# An antibody Fv against a bacterial acyl-CoA hydrolase

The target is a bacterial acyl-CoA hydrolase, an enzyme that cleaves thioesters of coenzyme A. The antibody site covers a largely polar loop, the mostly hydrophobic face of the helix that follows it, and a neighbouring strand and loop.

Target sequence: MQQELDSKTMQHHKLVLPEHMNHQGSLFGGYLLMWIDEVAYMTANLHFPGHRFVTIALDNVEFKHRIECGEIICFLALLEKQGNTSLTYRISVTGTREQSDKLLFETRVSFVSVDDKGKKVLLKI

Starting Fv: VH: EVKLEESGGGLVQAGGSMKLSCVASGFTFSDYWMNWVRQSPEKGLEWVAEIGIKANSYATHYAESVKGRFSISRDDSRSTVYLQMNNLRAEDTGIYYCTRTESGGFPSLAYWGQGTSVTVSS VL: DIVLTQSPASLAVSPGQRATISCRPSESGRLEKYANLNWFQQKPGQPPKLLIYASSLRASGVPARFTGSGSGTDFSLNIHPMEEDDIAMYFCQQLHKPIYTFGGGTKLEIK

The predicted pose of the binder on its target:
């Protein structure tokens, strides 16, 4: 199980562009959270294919570090908790150049497996 | 702990001028954008002006209702933001709050002072 | 100009029941999800207090009974269960850079 999950875990990189800036000149939080959702969702589907996942929680994390235009940031989603119908991933966002290996942002994304009607479905091993 | 303390309000005649001050403490003032927001019973909350930091060349933005009459400025050495109000009108009456705009992903008005009252008489 | 239309202007809710406050911006922000739309609570004699940012994220110390939802031009604040401590004015606010716009407010009372 763990070895198969690790082999399907990928680092994701994003180039921060001028269009992603808020009026203060740093990365708009909406883009960051949208990318985190995407990375977490993709990783969950690669780890547990054949499931329909719905996001049920995003951990409350403060925006402490500025992310500037031109930075390349790296996303990693690691499975932190597996329940009967739910998954929790820890998503880390790190710098790659002048902020190399610095943890810029971290949160947790929780999913529930559901059927077509939105009812919880047991995770298949 | 973050503190914002406004002063300089009071009674002023229409057409007159007034300068508000907001002294900040408990954080590195020069790292944060600052705002003025006012409130009246008739109009509720109304954003007035914003001033940026050195890295943004102290960029300023104004609500349309105050453009050309109000001027926001800051003195980072004194941790103070100012609002110079000229050609005052009755509709400028209200409580004026100083706020700190949070930096990061979602600029938000999370820290407010207690406000200073401005009354513009006809 | 951007206008945020709040409804209702006044709302009375019994303790334990659900209060729902609507905010409709005249223009959508950059993103449908994680919009830069905020909710403030203001009790008499106090400055506004940030409750919700990014349309649905609770500010530090805000009880779970406060929930924000919505996207685009249709947002809501839900308070469930309603408590006496929740009597206040509620304002939505959008940042459509560089302009900050507030809604007209909703007075929430105990029925």

Every structure and every change in binding here comes from computation, not from experiment. Antibody residues carry HC or LC for the heavy or light chain, and residues without a prefix belong to the target. Numbering runs sequentially along each chain.

In the starting model, HC F106 lies against F28, G29, G30, L33 and F63, while HC P107 covers N22, H23 and Q24. CDR-L1 follows the helix, where LC K33 and LC Y34 both reach D37. Each candidate is compared with the parent sequence, meaning the best design up to that point.

## CDR-H2 and the polar loop

The first candidate is HC N56R + LC P98A, and its predicted affinity is higher. HC N56 hydrogen-bonds to the backbone of Q24. The longer, positively charged arginine keeps that bond, adds packing and a backbone hydrogen bond at G25, and forms a salt bridge with E68. In CDR-L3, the alanine settles against H23, where the proline has no lasting contact, and LC L95 joins it there as HC W33 lets go. Either replacement could be responsible, and both pass into the parent sequence.

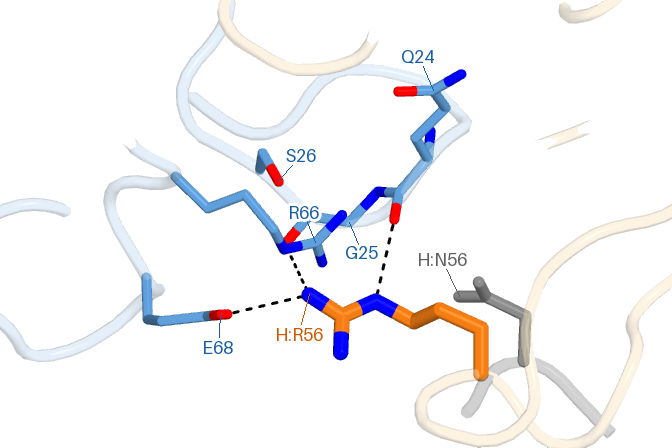
HC N56R with target Q24, G25, S26, R66 and E68, showing the old side chain in gray, the new one in orange and target residues in blue. Here and below, any dashes link polar atoms that lie close in one sampled model; the description keeps to bonds found in a majority of the models.

## CDR-L1, CDR-L2 and CDR-H3 around the helix and strand

With LC K33P + LC L57F, predicted affinity is about the same, so the parent sequence stays. Proline gives up the lysine's salt bridge to D37, and LC Y34 loses its hold on that aspartate too. Meanwhile the phenylalanine spreads over L33, L58, N60, V61 and F63, where leucine only grazes the surface. A gain in packing may be cancelling a polar loss.

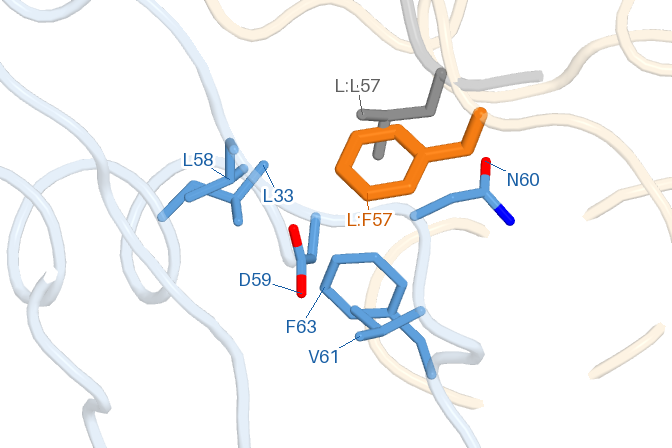
LC L57F with target L33, L58, N60, V61 and F63.

HC G105E + LC R58S is inferior by the score. Glutamate keeps the glycine's main-chain hydrogen bond to G29 and adds packing on G29 and F63, while LC position 58 only brushes N60 with either side chain. A carboxylate beside an aromatic ring, with no positive partner, plausibly costs more in lost hydration than it earns, although the serine may contribute.

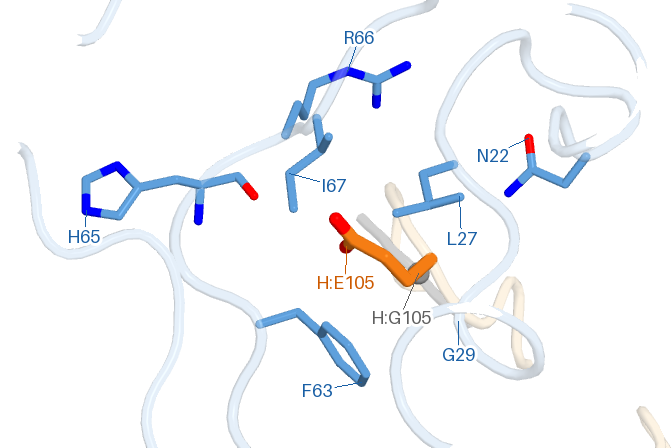
HC G105E with target N22, L27, G29 and F63.

The conservative replacement LC K33R has a neutral predicted effect and is not kept. Arginine makes the same salt bridge to D37 as lysine, which suggests that either positive group serves here.

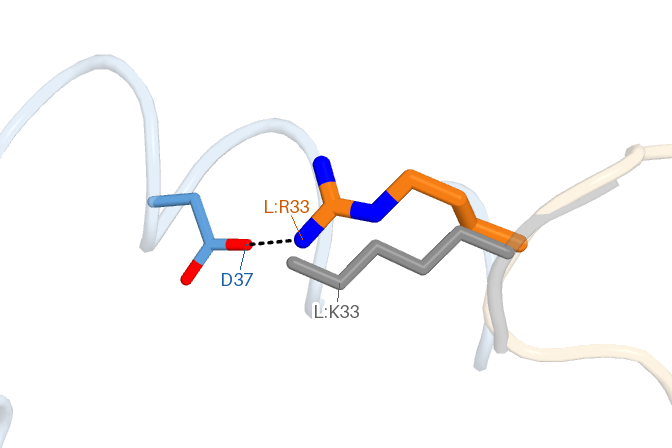
LC K33R with target D37.

For HC S108L the predicted effect is positive, and this candidate becomes the parent sequence. Neither serine nor leucine makes sustained contact with the target. Elsewhere, the HC G105 backbone gains a hydrogen bond to N22 and LC N36 packs against F28, while LC Y53 loses its bond to the V61 backbone. Leucine may help seat CDR-H3 within the Fv, but the contacts give no direct explanation.

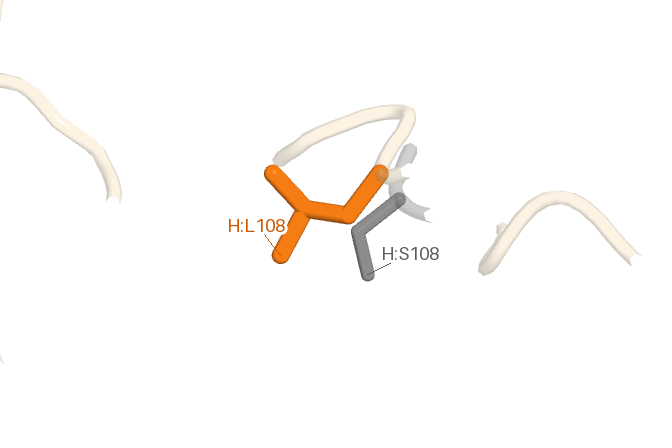
HC S108L, with no target residue near enough to draw.

Predicted affinity is much lower for HC G105N + LC Y34L. The asparagine retains the main-chain bond to G29 and touches F63, trading the bond to N22 for one to the L27 backbone. The change in CDR-L1 is more drastic. Tyrosine lies across L33, M34, D37 and L58 and hydrogen-bonds to D37, whereas leucine scarcely reaches L33 and M34. That loss is a likely cause, though this pair cannot separate the two replacements.

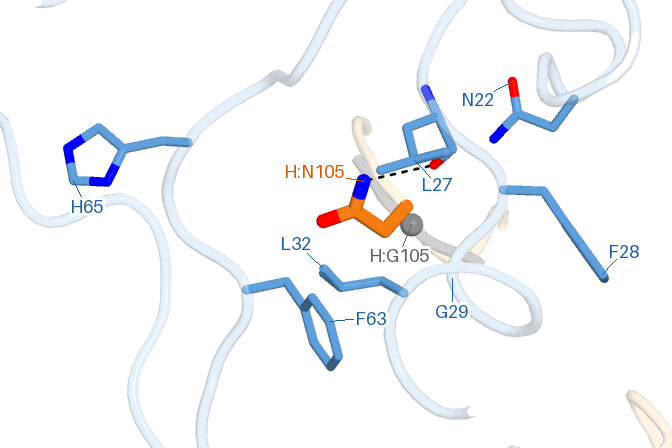
HC G105N with target N22, L27, G29 and F63.

On its own, LC L57N is far inferior by the score. Leucine makes glancing contact with L33 and L58, while asparagine rests on N60 and hydrogen-bonds to its backbone. Contacts also shift across the heavy chain, where the backbone bonds from HC D31 to R66 and from HC G105 to N22 disappear. The polar side chain may favor a less suitable overall pose, so a new hydrogen bond need not mean a better interface.

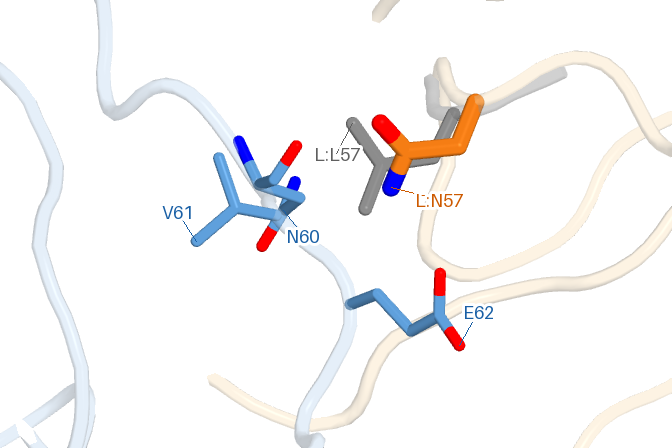
LC L57N with target N60, V61 and E62, the old binder being laid onto the new pose.

## The heavy-chain rim near R66

HC I53F + HC S103G leaves predicted affinity essentially unchanged, and neither replacement is carried forward. Phenylalanine packs against R66, which isoleucine only skims. Glycine keeps the serine's marginal contacts with F63 and R66 and drops the one with Q24. Covering a flexible arginine may be worth little, or the two replacements may offset each other.

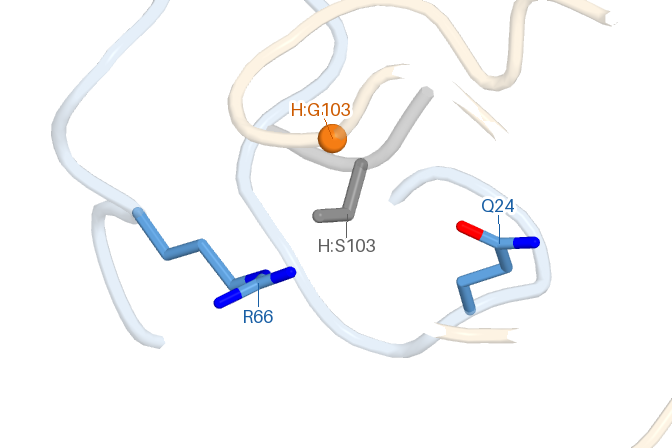
HC S103G with target Q24 and R66.

## The helix face and the CDR-H3 tip

LC L31M is level with the parent sequence by the score, so leucine stays. Methionine covers the same patch of F28, G30, Y31 and M34, which apparently accepts either hydrophobic side chain.

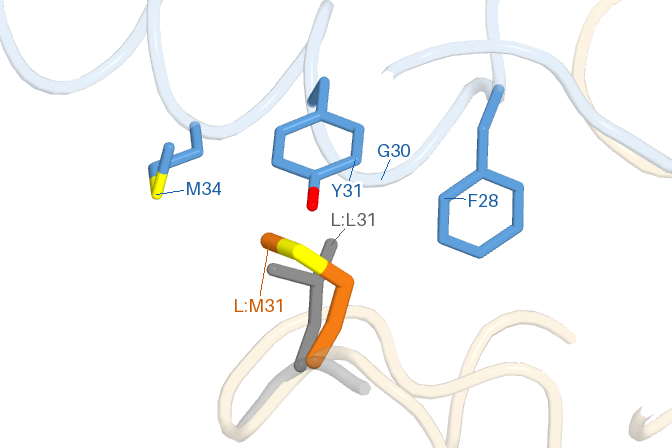
LC L31M with target F28, G30, Y31 and M34.

The predicted effect of LC Y34M is negative. Methionine reaches G30 and L33 but gives up the tyrosine's packing on M34, D37 and L58, and it has no hydroxyl to offer D37. The neighbouring salt bridge from LC K33 goes as well. Hydrophobic character alone seems insufficient at a spot that includes an acidic residue.

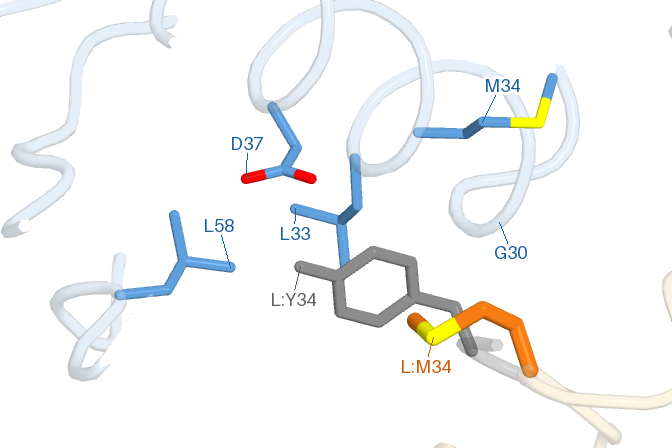
LC Y34M with target G30, L33, M34, D37 and L58.

HC R56Y + HC G105L gives lower predicted affinity. Tyrosine lies against Q24 and G25 but lacks the arginine's hydrogen bonds to their backbone and its salt bridge to E68. Leucine gains packing on L27, G29, L32, F63 and I67 while losing the backbone bond to N22. The added hydrophobic contact apparently fails to repay the polar losses, and the cost could lie at either position.

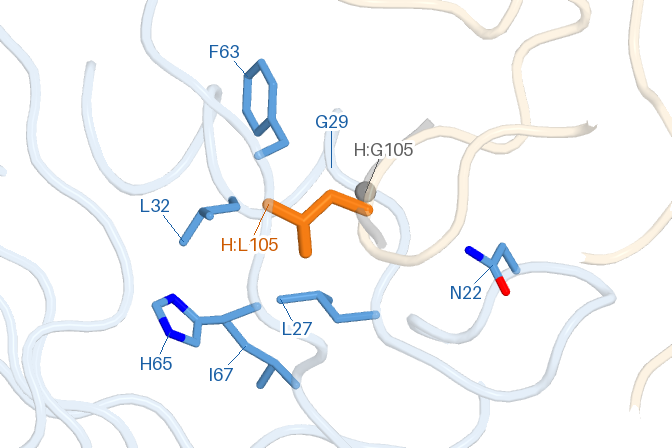
HC G105L with target N22, L27, G29, L32, F63 and I67.

Taken alone, LC Y34L has a strongly negative predicted effect. Leucine touches G30 and M34, leaving the tyrosine's contacts with L33, D37 and L58 unmade. This replacement could therefore account for the earlier result with HC G105N. Both leucine and methionine lack the ring and hydroxyl that appear to suit this spot, though the contacts do not make clear why leucine fares worse.

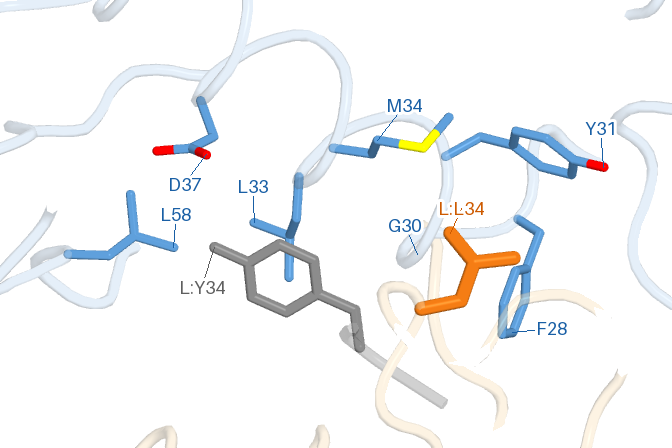
LC Y34L with target G30, L33, M34, D37 and L58.

The candidate HC E102V + HC F106L is far inferior by the score. In the parent sequence, HC E102 only grazes Q24, whereas the HC F106 ring sits between F28, the start of the helix and F63. The variant cannot be placed reliably on the target, so there are no new contacts to interpret. Losing the ring is the likelier cause, but the glutamate could matter to the loop's shape.

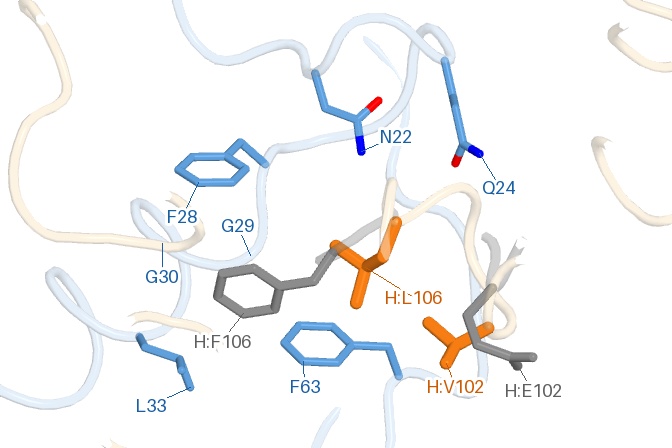
HC E102V + HC F106L laid onto the earlier design's pose, with target Q24, F28, G29, G30, L33 and F63.

For HC G105L + LC L31I, predicted affinity is lower. The new leucine packs against L27, L32 and F63 and keeps the bond to G29, again without the one to N22. Isoleucine, branched closer to the backbone, holds F28, G30 and Y31 but no longer reaches M34. Filling the space beside HC position 105 once more brings no net benefit, although the accompanying replacement clouds the reading.

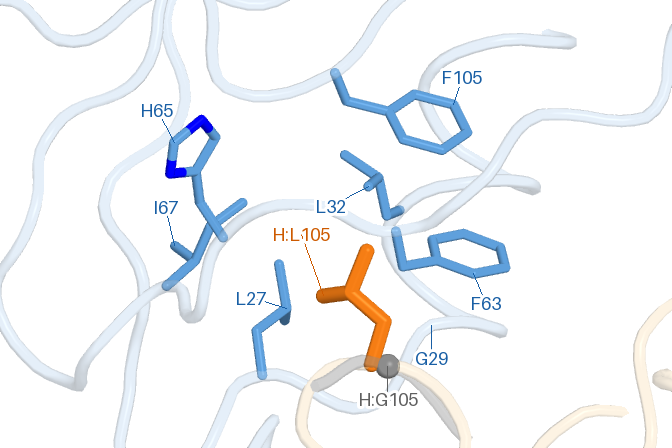
HC G105L with target residues L27, G29, L32, F63, I67 and F105.

LC N36I is inferior to the parent sequence by the score. Both side chains pack against F28, so the local contact does not explain the difference. Further away, CDR-L2 gains contacts with N60, V61 and F63, while HC G105 loses N22, LC R30 loses Y31 and LC Y34 loses L58. The branched side chain may be nudging the surrounding loops out of position.

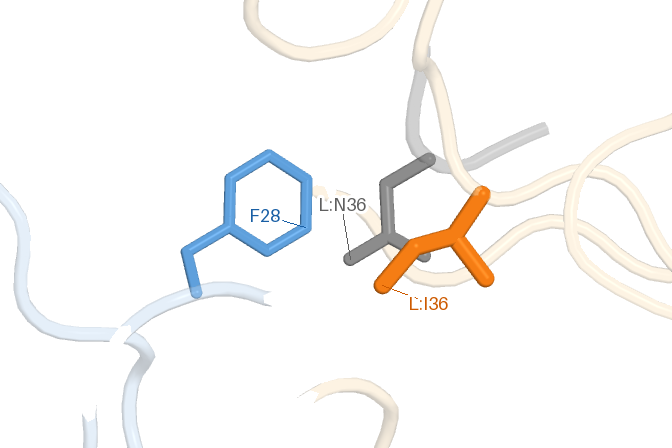
LC N36I with target F28.

With HC G105A + HC F106A, predicted affinity is much lower. The pair adds a methyl group where glycine bonds to N22 and G29 through its backbone, and removes the ring that spans F28, L33 and F63. No dependable pose emerges. Both candidates lacking HC F106 behave this way, which points to the ring as an anchor, though neither isolates it.

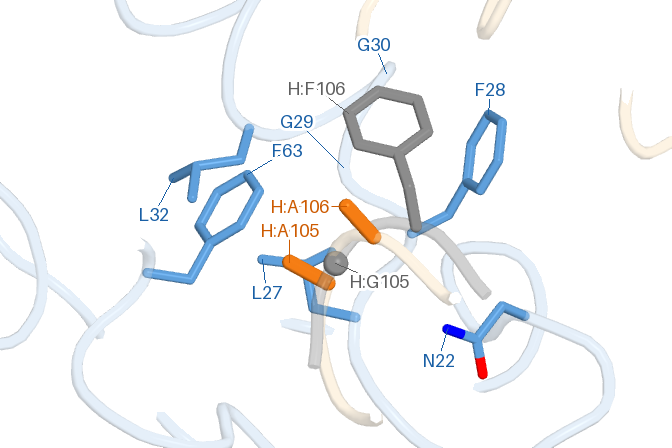
HC G105A + HC F106A with target N22, F28, G29, G30 and F63.

## The interface as a whole

The best design carries HC N56R + HC S108L + LC P98A. Its predicted affinity is much higher than that of the starting Fv, and its interface is modelled with moderate confidence.

Final Fv: VH: EVKLEESGGGLVQAGGSMKLSCVASGFTFSDYWMNWVRQSPEKGLEWVAEIGIKARSYATHYAESVKGRFSISRDDSRSTVYLQMNNLRAEDTGIYYCTRTESGGFPLLAYWGQGTSVTVSS VL: DIVLTQSPASLAVSPGQRATISCRPSESGRLEKYANLNWFQQKPGQPPKLLIYASSLRASGVPARFTGSGSGTDFSLNIHPMEEDDIAMYFCQQLHKAIYTFGGGTKLEIK

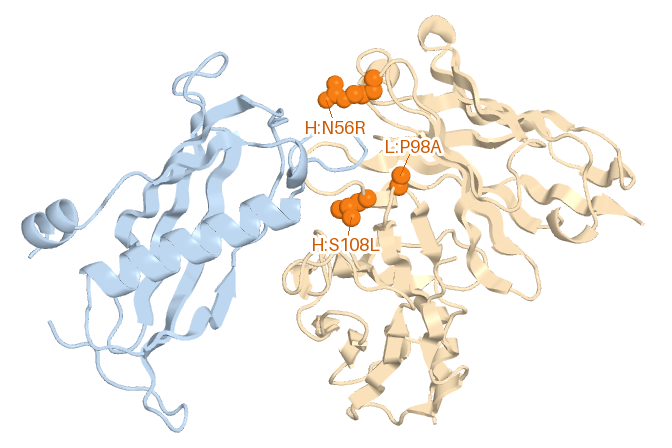
The final complex, with the target in pale blue, the binder in pale orange and side chains that differ from the start as orange spheres.

The predictions favor two aromatic anchors: phenylalanine at HC 106, against F28, L33 and F63, and tyrosine at LC 34, lying across the helix and bonding to D37. At the polar loop they favor arginine at HC 56, reaching the backbone and E68, together with alanine at LC 98 beside H23. Leucine is preferred to serine at HC 108, despite having no steady target contact. There is some latitude in CDR-L1, where LC 31 takes leucine or methionine and LC 33 takes lysine or arginine.

The predictions argue against swapping either aromatic for an aliphatic side chain, and against asparagine at LC 57 or isoleucine at LC 36. Glycine remains the safest choice at HC 105, since every candidate that replaces it has lower predicted affinity, although each also carries a second replacement.